The target was a putative acetyltransferase from Clostridium ragsdalei, possibly a single domain of it.

Target sequence: MRAVWHVTGTVYFKGSAHIGNGTKLQVKGNLILGKNFAISANTKICCVKKIQFGDNVLIGYDCLFVDCDAHKIFNFKKEYINDNEEIIIGDRVWICTRCTILKGTNIGNDIVIAANSCIFKKIEANNAIIGGYPVKVLRKNITWQVMEDTI

Starting minibinder sequence: MSKSIAQIYMGEDFKKLKPYNVEEITITVDDEEHVFNMSDASPDSEEAKEVAKLINKLQKEGKEFRITVKPQ

Predicted complex (target, then binder):
Amino acid sequence: MRAVWHVTGTVYFKGSAHIGNGTKLQVKGNLILGKNFAISANTKICCVKKIQFGDNVLIGYDCLFVDCDAHKIFNFKKEYINDNEEIIIGDRVWICTRCTILKGTNIGNDIVIAANSCIFKKIEANNAIIGGYPVKVLRKNITWQVMEDTI
Amino acid sequence: MSKSIAQIYMGEDFKKLKPYNVEEITITVDDEEHVFNMSDASPDSEEAKEVAKLINKLQKEGKEFRITVKPQ
């Protein structure tokens, strides 16, 4: 199974990138991929505004990235309240399997996002494992490392 | 969205590229645009092979570049 690109916007490559099988990229806005970017497999990215990944980001299996809502929401004053919002991911971030990353996500550097997490806001952490729904800091003062023989 | 969407099927590490409903691919490196006409390109066309070759080269060199796609 190959990766599929529905690109009418722009994809920026800051260096090498690996886009694994079964991944679908829908890019109407700006998608920025830092150096040594990797998606293992079966991930969907829907970029209407901007999704930015720092350097050395590793994404596992079956992740979802969406920076927009398809339909509008109005308050009782008829004001539009659910604009598109950027997704910003820092450097050296490992996003584990089945994570959902929604508009407004902003995370720092040296982060592990635990499997099956849902994130939709700024998280004030670095060098941490974060995860869950709602997202919490699970461990502090960590680093992570890619293993060469991982399948 | 009643119209056809431009699609590009890529092999692993950008070694192969199969365009569908794509008029043009532009790869920009060092502010220089490389424009590839894809309007009649088949999946195994020379045009598709040239695009994949350039992307693969840029990836191996670790260079910055951007890709834009114009649908038919």

Every structure and effect described here is a prediction, and none rests on a binding measurement.

Step 1 altered the binder by F65L and R66F. Its predicted grip on the target was thereby greatly loosened. In the parent, these strand 5 residues lay along a target strand: F65 shared backbone hydrogen bonding and side-chain contact with target F13, and R66 rested against target T10 and Y12. The variant could not be placed reliably, so neither swap could be singled out. The starting design remained the parent.

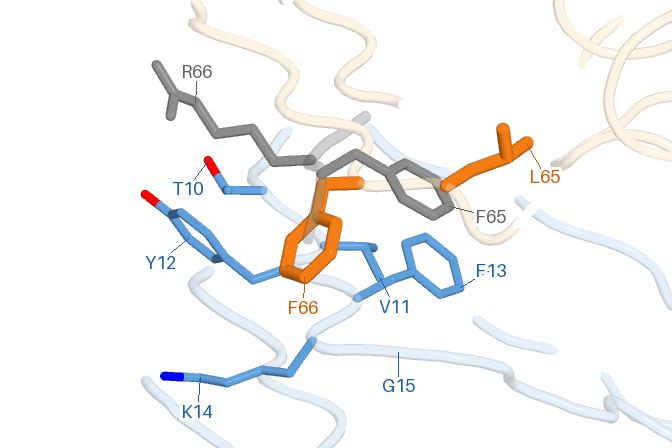
Binder swaps F65L and R66F by target T10, Y12 and F13, with old side chains gray, new ones orange and target residues blue. In every panel, a dashed line is a polar contact in that particular model; the discussion ignores those that don't recur across predictions.

Put simply, step 2, E64L with R66M, made the binder stick far less tightly in the model. Loop residue E64 had formed a salt bridge with target K14, which leucine cannot do, and methionine removed the charge beside target T10 and Y12. Either loss may have mattered, but the modelled complex was too uncertain to tell. Both swaps were dropped.

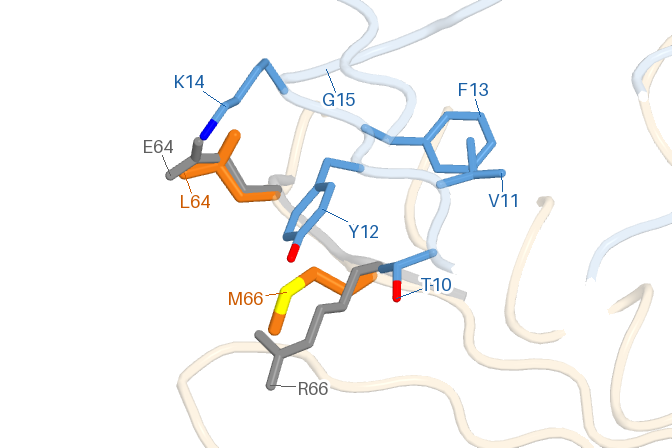
Binder swaps E64L and R66M near target T10, Y12 and K14, with the designs superimposed.

Step 3 entered I8F and F14Y, and the computed effect was favorable for binding. On binder strand 1, F8 kept the backbone hydrogen bonding that I8 had with target W5 and added contact with that tryptophan. In the following loop, Y14 traded the old contact with W5 for a hydrogen bond to the backbone of target A17. A broader aromatic surface and a new hydroxyl could each have helped. The pair was carried forward as the new parent.

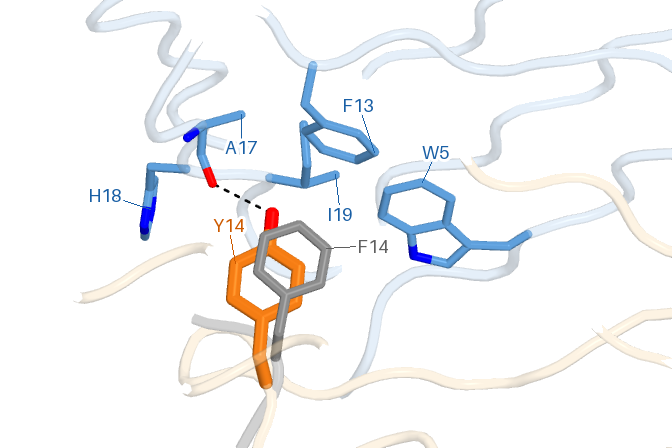
Binder swap F14Y among target W5, F13, A17 and I19.

Adding E12D and K63P in step 4 was expected to make binding much weaker. Binder loop residue E12 had touched target H18, G20 and N21 and hydrogen-bonded to N21, whereas K63 only grazed target F13 and G15. Aspartate may have been too short, or proline may have strained the loop entering strand 5. No dependable binding mode emerged to settle this, and the parent stood.

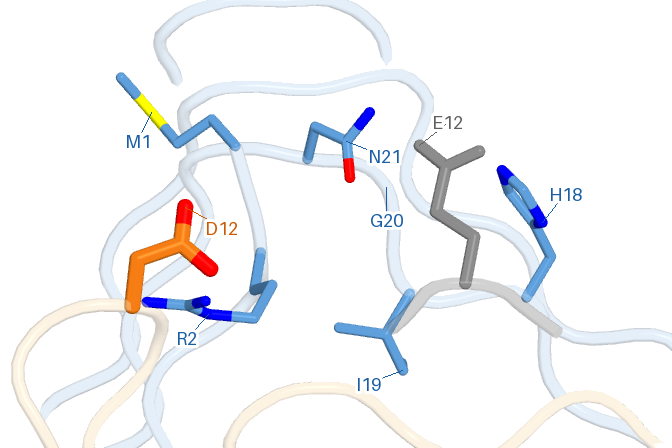
Binder swap E12D near target H18, G20 and N21, with the designs superimposed.

Step 5 changed the binder by M10L and R66K, which loosened its modelled grip. L10 still touched target W5, but the backbone hydrogen bonding between M10 and target A3 was gone. K66 met target T10 and Y12 as arginine had. The contacts therefore pointed toward position 10, where a branched side chain may have disturbed strand pairing. Neither swap was kept.

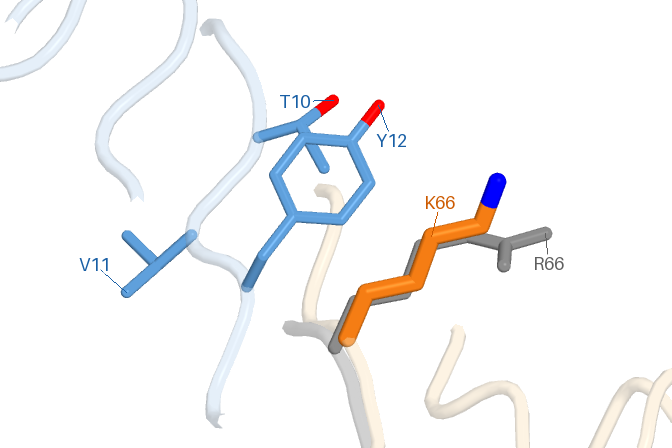
Binder swap R66K beside target T10, V11 and Y12.

In step 6, F8R and G11Q made the binder stick much less tightly, by prediction. F8 had been paired with target W5, and G11 had brushed target R2; neither replacement held a lasting contact. The binder shifted, and its Q7, Y9 and M10 lost their hold on target H6, V4 and A3, respectively. A charge in place of a ring, or the loss of a flexible glycine, may have unseated strand 1. The parent was retained.

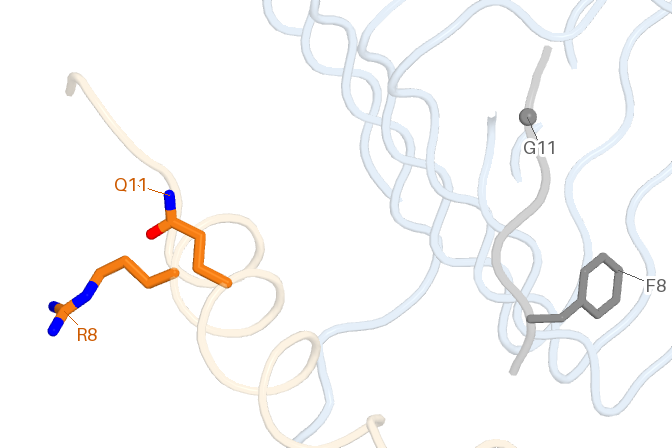
Binder swaps F8R and G11Q, with the old binder overlaid and no target residue near enough to draw.

Step 7 entered I5L and R66F, with a strongly unfavorable predicted effect. Binder loop residue I5 had leaned on target H6, but leucine made no consistent contact. F66 stayed against target Y12 and lost T10. R66F had now appeared in two poor variants, though never alone, so its cost remained uncertain. The pair was discarded.

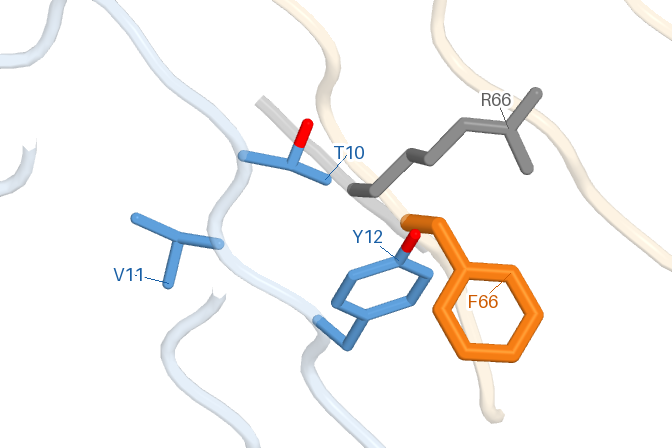
Binder swap R66F next to target T10, V11 and Y12.

Adding Q59V in step 8 was predicted to make binding far weaker. From the binder's helix, Q59 had hydrogen-bonded to the backbone of target G15 and A17 and lain against S16. Valine is shorter, lacks the amide and favors helices less, and no convincing complex was found with it. This lone swap suggested that glutamine anchored the helix to the target's exposed backbone. Q59 stayed.

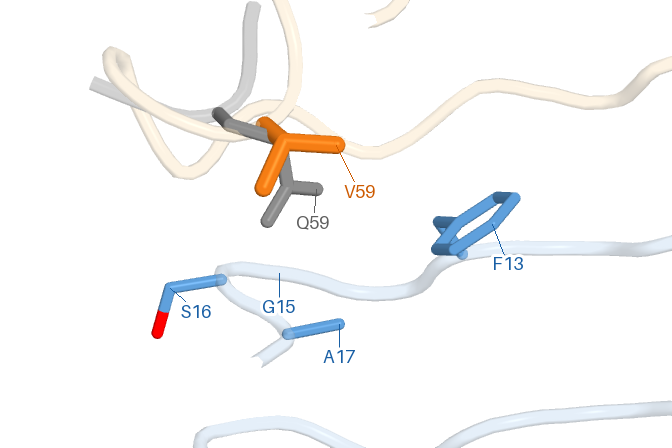
Binder swap Q59V facing target G15, S16 and A17.

Step 9 altered the binder by F8Y and Y9T, and its computed grip was sharply loosened. The binder moved, so that Y8 touched target I19 instead of pairing with W5. T9 kept none of the contact Y9 had with target R2 and V4, while binder Q7 and M10 came away from target H6 and A3. Strand 1 again slipped, perhaps from the added hydroxyl or the lost ring. The parent was unchanged.

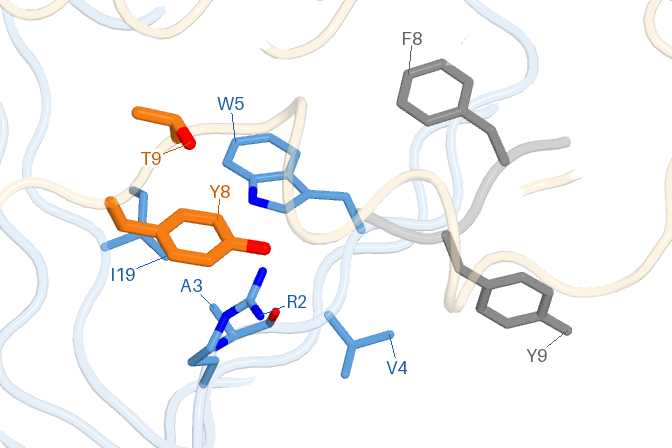
Binder swaps F8Y and Y9T with target R2, V4, W5 and I19, the old binder overlaid.

Step 10 brought G62S and F65L, which made the binder stick far less tightly in the prediction. Loop residue G62 had skimmed target K14, G15 and S16, and F65 had been paired with target F13. As in step 1, the variant's placement was unreliable. The shared F65L hinted that the aromatic ring mattered, although serine could also have disturbed a turn suited to glycine. Both were set aside.

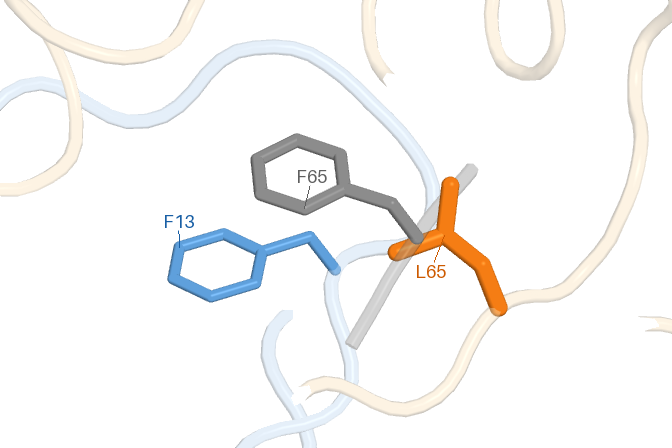
Binder swap F65L beside target F13.

Step 11 entered Q7G and I67L, and the modelled effect was favorable. Q7 had rested on target V4 and H6, while glycine only brushed W5 and H6. On strand 5, L67 kept the backbone pairing with target V11 but touched W5 in place of F13. Binder Y20, on strand 2, also gained a hydrogen bond to target H6. Removing the glutamine may have opened room for it, or leucine may have fitted the hydrophobic patch better. This variant became the parent.

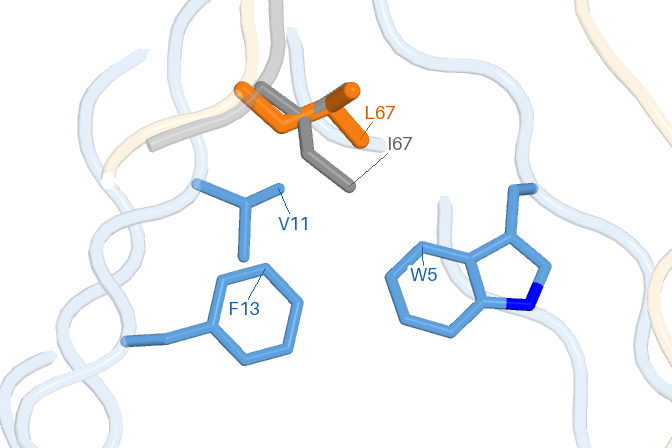
Binder swap I67L among target W5, V11 and F13.

Adding S4P in step 12 was expected to leave binding about the same. Neither serine nor proline made sustained contact with the target from the binder's N-terminal loop, which seemed to tolerate the stiffer residue. The parent kept its serine.

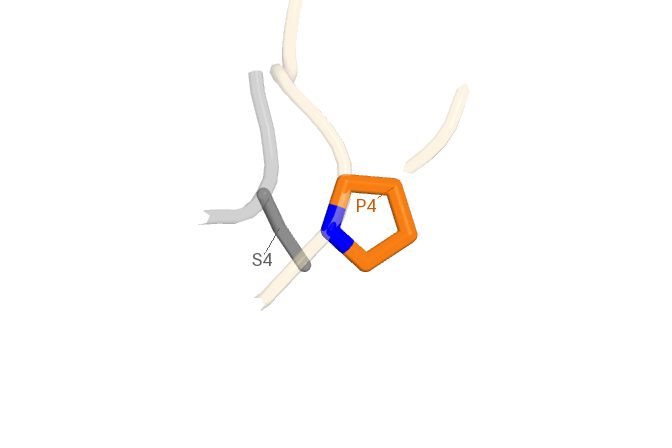
Binder swap S4P, with no target residue near enough to draw.

Step 13 altered the binder by A6G, which tightened its predicted grip. A6 had lightly touched target W5, H6 and V7, and G6 just reached T8. The larger changes lay nearby: binder F8 moved its backbone pairing and side-chain contact from target W5 to V7, binder Y9 left target V4, and binder I5 gained target T8. A second consecutive glycine may have freed strand 1 to settle two residues further along the target strand. A6G was carried into the new parent.

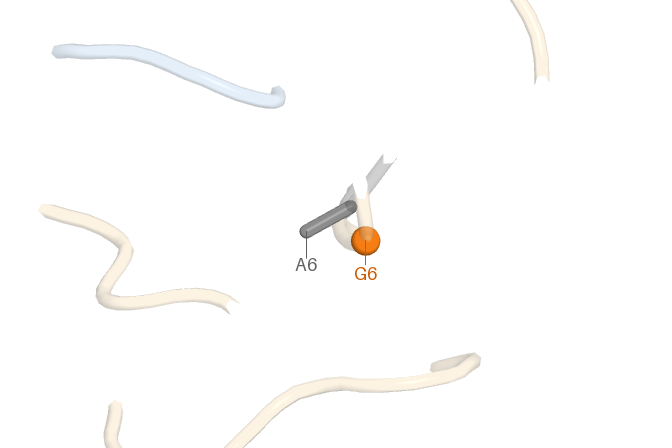
Binder swap A6G, with the old binder overlaid and no target residue near enough to draw.

In step 14, R66K on its own left the binder sticking about as before in the model. Lysine kept the contact with target T10 and lost the one with Y12. Another long, positive side chain apparently sufficed, which strengthened the suspicion of M10L in step 5, albeit on a different parent. R66 was retained.

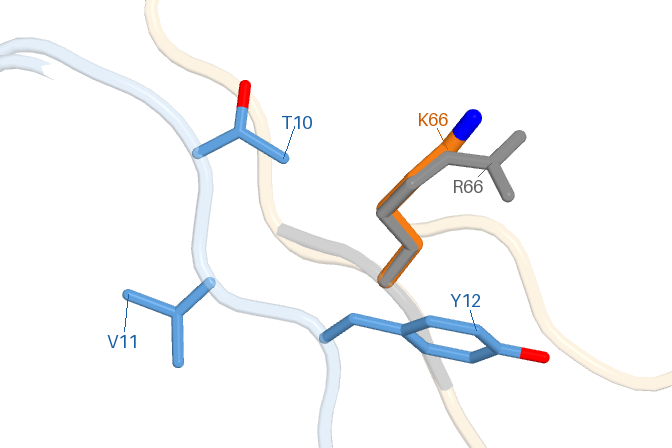
Binder swap R66K alongside target T10, V11 and Y12.

Step 15 entered Y20K with R66K, and the computed effect was unfavorable. Y20 had both lain against target H6 and hydrogen-bonded to it, while K20 found no regular partner. K66 again touched only target T10, and binder E12 gained backbone pairing with target A3 but left I19. Since R66K alone was roughly neutral on this parent, losing the tyrosine was the likelier cause. Neither swap was adopted.

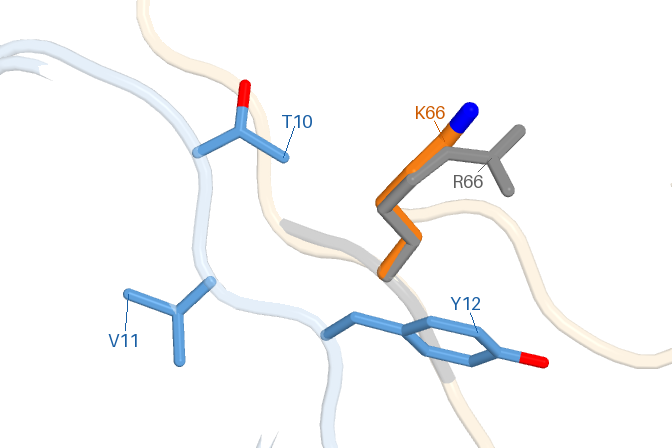
Binder swap R66K shown with target T10, V11 and Y12.

Adding D13N and R66K in step 16 was predicted to make little difference to binding. Binder loop position 13 made no lasting target contact, charged or not. K66 lost target Y12, while binder T68 gained contact with target T10 and binder E12 paired with the backbone of target A3. These small rearrangements brought no clear benefit, and the parent stood.

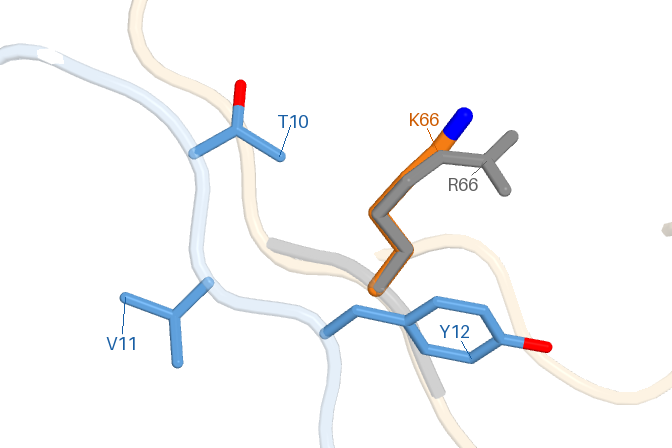
Binder swap R66K against target T10, V11 and Y12.

The best design overall came from step 13 and carried A6G, Q7G, I8F, F14Y and I67L. It was predicted to bind far better than the starting design, with a confidently modelled interface.

Final sequence: MSKSIGGFYMGEDYKKLKPYNVEEITITVDDEEHVFNMSDASPDSEEAKEVAKLINKLQKEGKEFRLTVKPQ

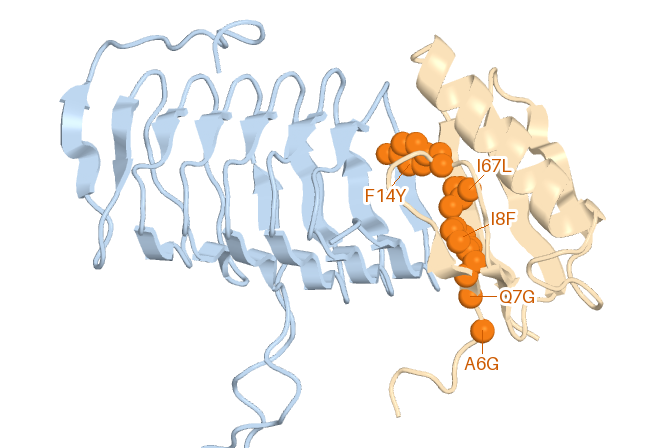
The whole final complex, with the target pale blue, the binder pale orange and side chains that differ from the start as orange spheres.

The predictions favored a binder that paired backbone to backbone with two target strands. On one side, binder F8 and M10 paired with target V7 and W5 and covered them with large hydrophobic side chains, while binder Y9 lay against target H6. Glycines at binder positions 6 and 7 appeared to accommodate this arrangement. On the other side, binder F65, L67 and V69 paired with target F13, V11 and G9. The models supported an aromatic ring at 65, aliphatic residues at 67 and 69, and arginine or lysine at 66.

Around these strands, the predictions favored polar side chains with enough reach. Binder Q59 met the backbone of target G15 and A17, binder Y14 that of A17, and binder E12 that of A3. Binder Y20 hydrogen-bonded to target H6, and binder E64 to target Y12. Binder positions 4 and 13 tolerated the swaps tried.

The clearest changes to avoid, in the models, were valine at binder position 59 and lysine at 20. Variants with arginine or tyrosine at 8, threonine at 9, leucine at 5, 10, 64 or 65, or a hydrophobic residue at 66 also fared poorly, as did those with G11Q, E12D, G62S or K63P. Those swaps all came in pairs, so each warning remained tentative.